# Nanobody swaps against a ParE-like toxin

The target was a type II toxin-antitoxin system ParE-like toxin domain-containing protein from Nitrososphaerota incertae sedis.

Target sequence: MWDADFDNLFRRQYKRLDSQLQKRVDDAVAEIVGSEDPTKLGEQKRGHLKHFYAYDLGRQYRIIYNISYNTKTIIFSNVGSHKQVYGKD

Starting nanobody, numbered sequentially along the chain: QVKLEESGGGLVQAGGSLRLSCAASGRTSVIEEIGWFRQTPGKERELVAAIKSSTGSTHYADSVKGRFTISRDNAKSTVYLQMNSLKPEDTAVYYCAAKGFLKEYDYWGPGTQVTVSS

Structure prediction before any mutation:
């Protein structure tokens, strides 16, 4: 299993989600940190963002995360709609 | 929902030992950390020991270091508190509690009484 680290922005975005989406996030986080290969659970981003992955939550929402192999930690950066997530990259 | 149920409490003489168990059921995959808290009359609940589900990392209150050990059985979704060298001041209701990755301690067991006699 992996350790988990959450950016302050991720925490703020999470708090603004409805309860159903928060449950989906809770399950997704558990799945990602419990996986043998978390790169298989998300779509890899391109270009300058190639180290990031997007986990599809449905309803056009997604989790943005990357993997620190040195610390065996998943770093959760953003959660939100497509506009909210990619508009800041 | 996560459900937690404690067992193993009881009456024991000072210097003795007890082992508390916390059985977790339901959506246990969302749990980051399980902790043992205790509460004596007239005081707030105090964190005694905690263990992370992912890494197995542990944390102890100073008052129990060297006497209490928290451990986890991955196969049974069960967390244990081994309490050695018990003192009368350890007398309390002991609660098992769990928190998710993005939440506070939100899931609590009903508690189990531990009484240490002189």
């Amino acid at each position: 299993m992996w350790d988990a680290d959450f950016d302050n922005l991720f925490r703020r975005q999470y708090k603004r989600l409805d309860s159903q989406l928060q449950k989906r996030v809770d399950d997704a986080v558990a799945e990602i940190v419990g996986s043998e290969d978390p790169t298989k659970l998300g779509e890899q981003k391109r270009g300058h963002l190639k180290h990031f992955y997007a986990y599809d939550l449905g309803r056009q929402y997604r989790i943005i995360y990357n993997i620190s192999y040195n610390t065996k930690t998943i770093i959760f950066s953003n959660v939100g709609s497509h506009k909210q997530v990619y508009g800041k990259d | 929902q996560v459900k937690l149920e404690e067992s193993g409490g009881g009456l024991v003489q000072a210097g003795g030992s007890l082992r508390l168990s916390c059985a977790a059921s339901g959506r246990t995959s969302v749990i980051e950390e399980i902790g043992w808290f205790r509460q004596t009359p007239g005081k707030e609940r105090e964190l005694v020991a905690a263990i992370k589900s992912s890494t197995g990392s542990t944390h102890y209150a100073d008052s129990v270091k060297g006497r209490f050990t928290i451990s986890r059985d991955n196969a049974k979704s069960t967390v244990y508190l081994q309490m050695n060298s018990l003192k009368p001041e350890d007398t309390a209701v002991y609660y098992c509690a769990a928190k998710g990755f993005l939440k506070e301690y939100d899931y609590w067991g009903p508690g189990t009484q531990v009484t240490v006699s002189s």

All structures and effects described here came from computational prediction, and none was measured.

## CDR2 and the target's N-terminus

The first swap, S54→D, was predicted to make binding much weaker. In the starting design, which served as the template, S54 of CDR2 rested against the target's M1. The aspartate variant could not be placed reliably, so its contacts were unknown. One possible cause was repulsion between the new negative charge and the target's nearby D3.

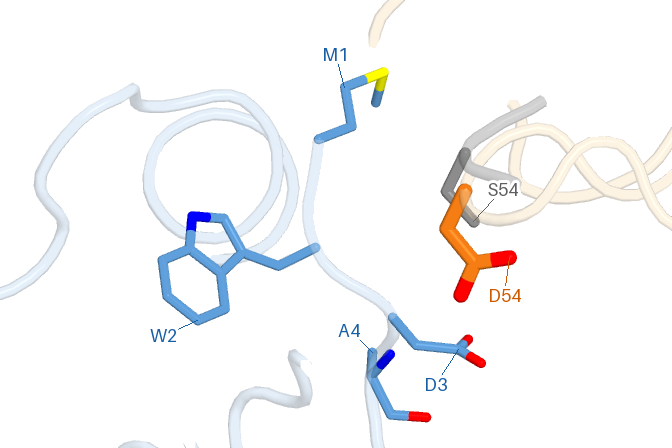
S54→D overlaid on the template's pose, with the old side chain in gray, the new one in orange and target residues M1, W2, D3 and A4 in blue. In every panel, a dashed line is a polar contact in that particular model; only those that persist from model to model count as bonds in the text.

With T55→P and L102→V made together, binding was expected to be far poorer. The binder's T55 had only grazed the target's D3, whereas L102 in CDR3 had nestled against the target's F6, F10 and Y14. No dependable pose emerged. Proline restricts a loop's backbone and valine shortens a hydrophobic contact, so either could have been responsible.

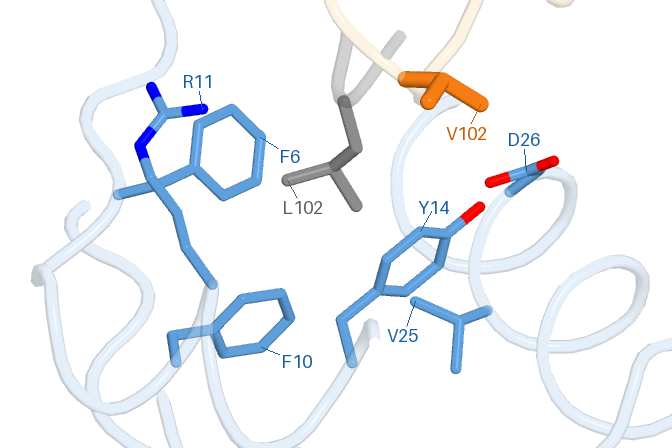
L102→V from the paired swap, overlaid on the template's pose near target F6, F10 and Y14.

## CDR1 and CDR3 along the target's helices

S29→L, compared with the template, was predicted to reduce affinity. S29 in CDR1 had made only glancing contact with the target's A30, and the variant's position was uncertain. A leucine may have been too bulky to sit beside that helix.

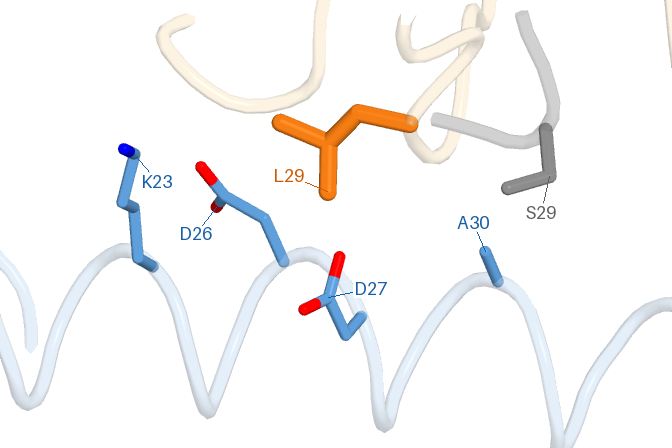
S29→L superimposed on the template's pose beside target D26, D27 and A30.

Combining S54→E with L102→A made the modelled binding much weaker. The original residues had touched the target's M1 and its aromatic cluster, respectively, and the variant had no trustworthy placement. Glutamate put an acid near the target's D3, while alanine removed most of the leucine side chain. Their effects could not be separated.

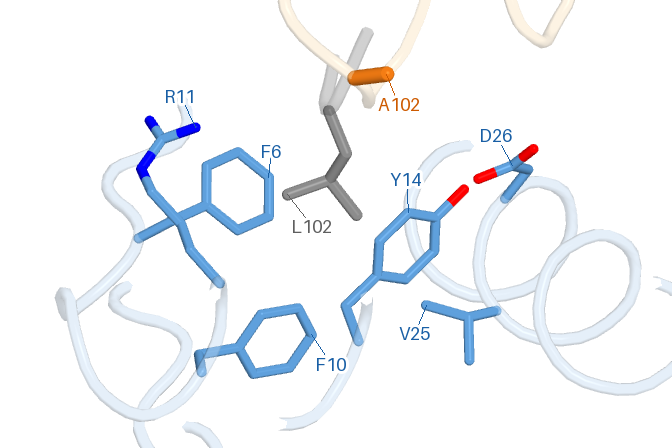
L102→A laid onto the template's pose among target F6, F10 and Y14.

With L102→V alone, binding was expected to be far poorer. Leucine's fit against the target's F6, F10 and Y14 gave way to an unresolved pose, so this swap did not need the earlier proline to do damage. Valine is hydrophobic too, but it is shorter and branches next to the backbone, and it probably could not reach the rings.

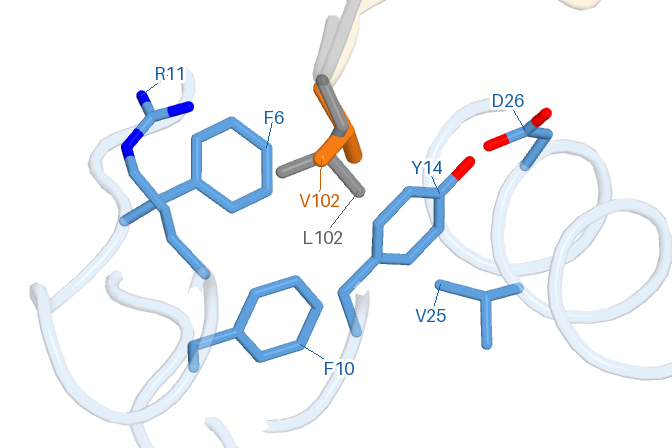
The single L102→V swap, with target F6, F10, Y14 and V25.

V30→T was predicted to leave affinity about level with the template's, and it was not carried forward. V30 in CDR1 had leaned on the target's D26, while threonine lightly brushed D26, D27 and A30. The two side chains have nearly the same shape, and this partly polar surface apparently tolerated a hydroxyl without rewarding it.

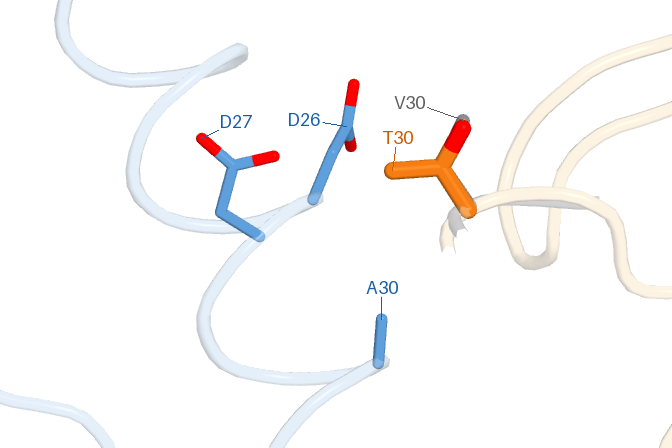
V30→T next to target D26, D27 and A30.

L102→M made the computed binding weaker, though by less than valine had. The variant offered no reliable pose to compare with leucine's aromatic contacts. Methionine keeps hydrophobic reach but is unbranched and flexible, which suggested that both length and shape mattered here.

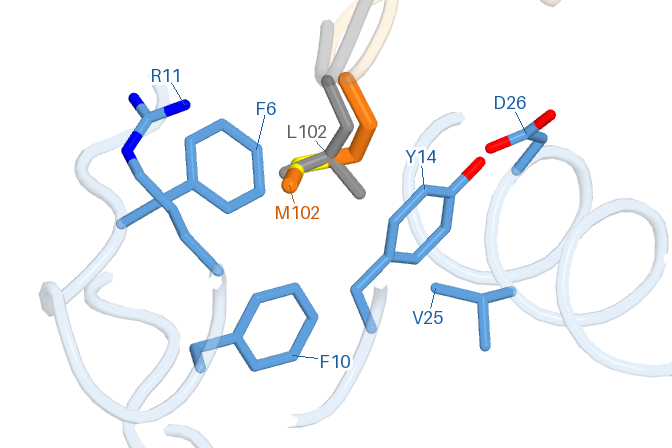
L102→M facing target F6, F10 and Y14.

## The target's N-terminal strand and the helix around D26

With S54→N and T55→I together, binding was expected to be better, and this variant became the template. N54 kept serine's contact with the target's M1 and added a hydrogen bond to the backbone of W2. I55 lay against the target's W2 and D3, where threonine had hardly reached D3.

The binder's E32 also came close to the target's like-charged D3, a possible cost. A neutral amide suits an exposed backbone, and isoleucine offers more packing surface, but neither swap could be given the credit alone.

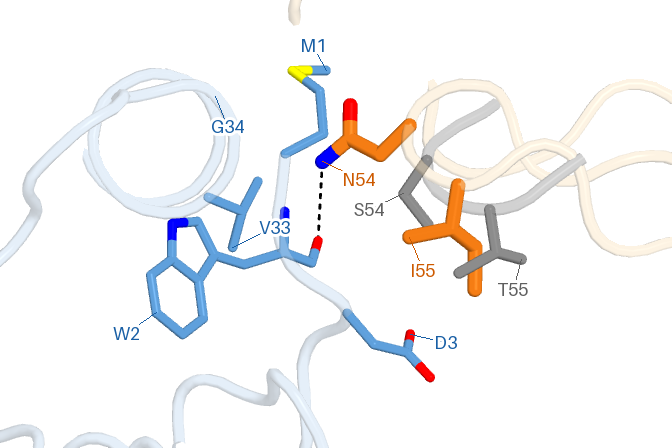
S54→N and T55→I alongside target M1, W2 and D3.

V30→L, compared with this new template, was predicted to enhance affinity, and it was kept as well. Valine had been touching the target's D26 and D27, whereas leucine settled against D26 only. The binder's R27 also lost its packing and backbone hydrogen bond with the target's K23, and I55 lost contact with the target's W2. These changes did not explain the gain, although the longer side chain may have fitted the helix better than valine or threonine.

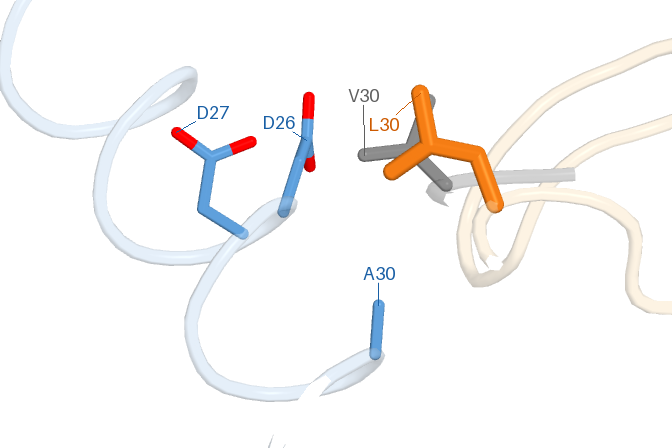
V30→L beside target D26, D27 and A30.

## The aromatic patch and the salt bridges

L102→S made the predicted binding much weaker. A small polar residue replaced the leucine that had met the target's F6, F10 and Y14, and the complex had no well-defined arrangement. This agreed with the idea that the patch needed a sizeable hydrophobic partner.

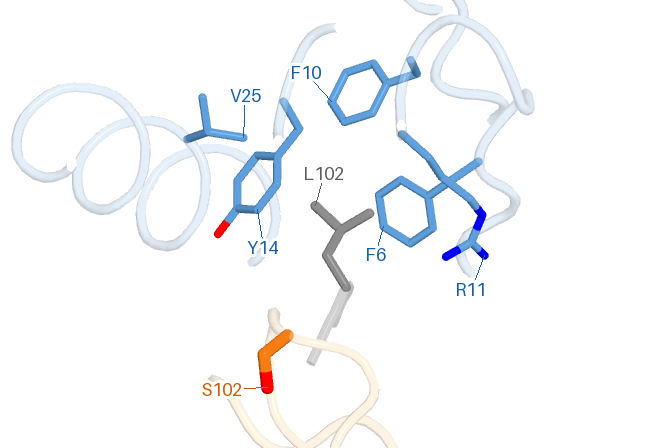
L102→S overlaid on the template's pose near target F6, F10 and Y14.

When R27→N and K52→L were combined, binding was expected to be far poorer. The binder's R27 had formed a salt bridge with the target's D27, and its K52 another with the target's D3. The variant could not be positioned with confidence. Losing the positive charges was a plausible cause, though each swap's share was unknown.

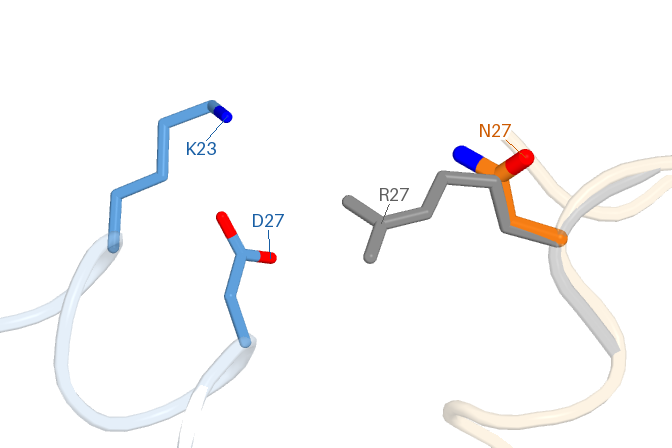
R27→N superimposed on the template's pose beside target K23 and D27.

## CDR2 around target M1 and D3

I34→T with I55→T was predicted to reduce affinity relative to the template. Binder position 34 made no consistent target contact before or after, and position 55 stayed against the target's D3, so the contacts gave no clear explanation. Threonine might have supplied less surface at 55, or weakened the nanobody's internal packing at 34.

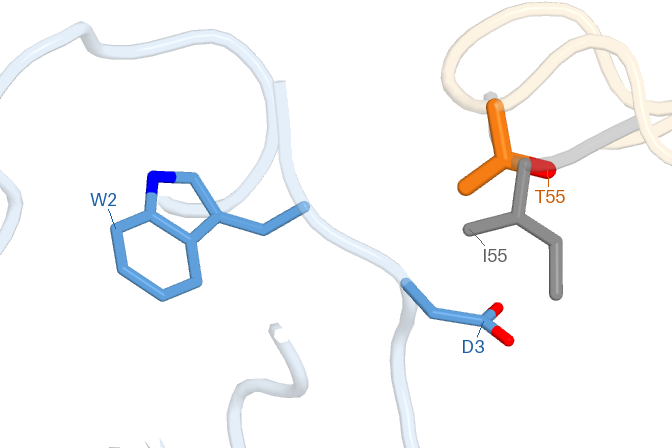
I55→T next to target W2 and D3.

N54→F made the modelled binding much weaker. Phenylalanine still touched the target's M1, but the hydrogen bond to the W2 backbone disappeared. A large ring with no polar group seemed a poor substitute for the compact amide.

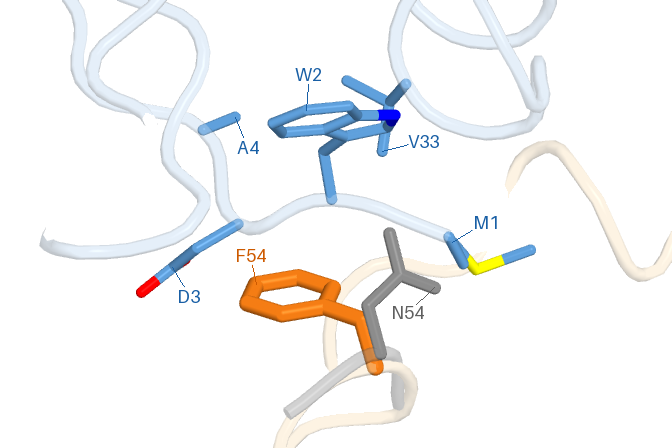
N54→F among target M1, W2, D3 and V33.

With I55→N, binding was expected to be far poorer. Isoleucine's packing against the target's D3 shrank to a faint touch. The binder's N54 gained packing and a hydrogen bond with D3, and its E32 no longer sat near that acid, yet these apparent benefits did not compensate. Nonpolar surface at position 55 probably mattered more.

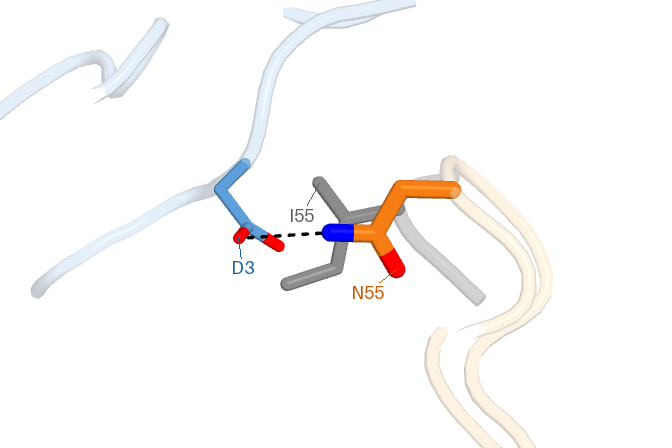
I55→N beside target D3.

I55→K, compared with the template, was predicted to lower affinity, though less severely than asparagine. Lysine kept the packing against the target's D3 and formed a salt bridge with it, while also touching the target's K72 and hydrogen bonding to the T71 backbone. The binder's E32 was again clear of D3, but K52 lost its own salt bridge there. The new lysine appeared to take over an existing charge pair, with its long carbon chain perhaps only partly replacing isoleucine.

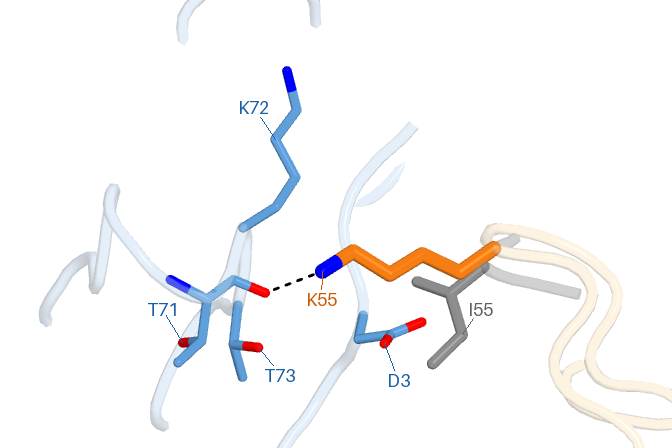
I55→K with target D3, T71, K72 and T73.

## Contacts at target D27 and W2

R27→L made the computed binding much weaker. Leucine could not reproduce arginine's salt bridge to the target's D27, and no convincing pose was found. Because the binder's K52 was left unchanged this time, the result showed that R27 mattered in its own right, probably through its charge and reach.

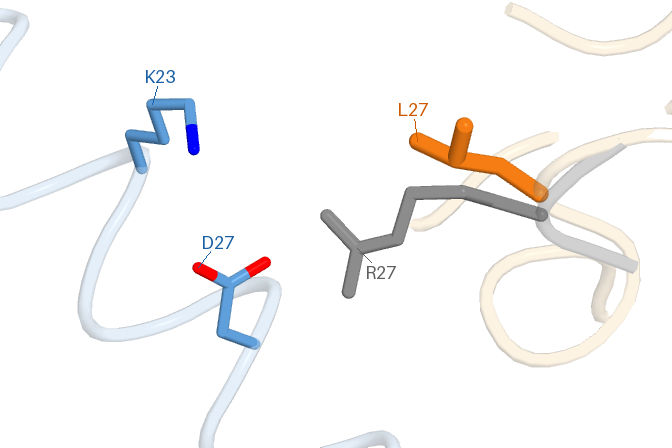
R27→L laid onto the template's pose near target K23 and D27.

With N54→L, binding was expected to be far poorer. Leucine kept the contact with the target's M1 and reached V33, but gave up the hydrogen bond to the W2 backbone. Since leucine is much closer to asparagine in size than phenylalanine is, the missing polar group was a likelier shared cause than bulk alone.

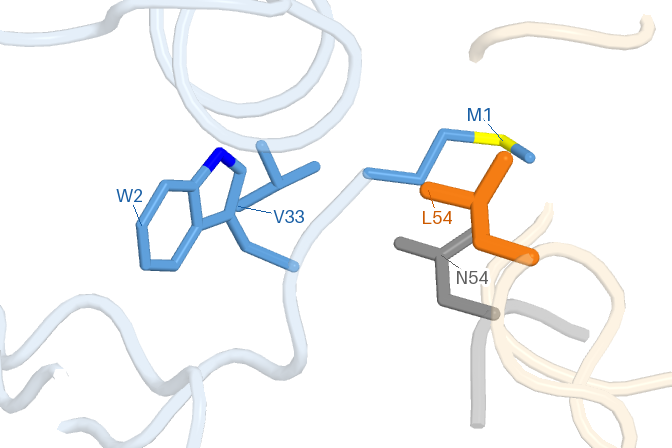
N54→L beside target M1, W2 and V33.

## The whole interface

The best design carried S54→N, T55→I and V30→L. Its predicted binding was far better than that of the starting nanobody, although confidence in the modelled interface was only moderate.

Final sequence: QVKLEESGGGLVQAGGSLRLSCAASGRTSLIEEIGWFRQTPGKERELVAAIKSNIGSTHYADSVKGRFTISRDNAKSTVYLQMNSLKPEDTAVYYCAAKGFLKEYDYWGPGTQVTVSS

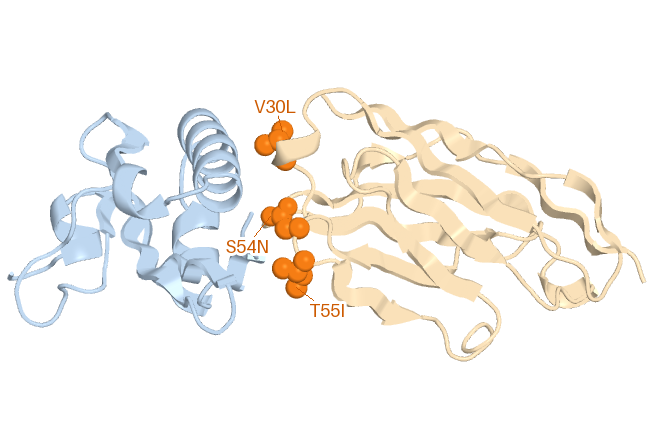
The final complex, with the target in pale blue, the binder in pale orange and the changed side chains L30, N54 and I55 as orange spheres.

The predictions favored a hydrophobic CDR3 anchor, with leucine at binder position 102 against the target's F6, F10 and Y14. Beside it, the binder's F101 contacted the target's A4, F6, V29 and V33, while K103 hydrogen bonded to the target's Y14 and paired with D26. Neither F101 nor K103 was varied, so their importance rested on the modelled contacts alone.

Around that anchor, the predictions favored positive charges at binder positions 27 and 52, facing the target's D27 and D3, with the firmer evidence for R27. They also preferred leucine at 30 against the target's D26, a compact neutral amide at 54 to hydrogen bond with the target's W2 backbone, and isoleucine next to it at 55. The choices to avoid were shorter, polar or unbranched side chains at 102, acidic or hydrophobic ones at 54, loss of the arginine at 27, and asparagine or a competing lysine at 55.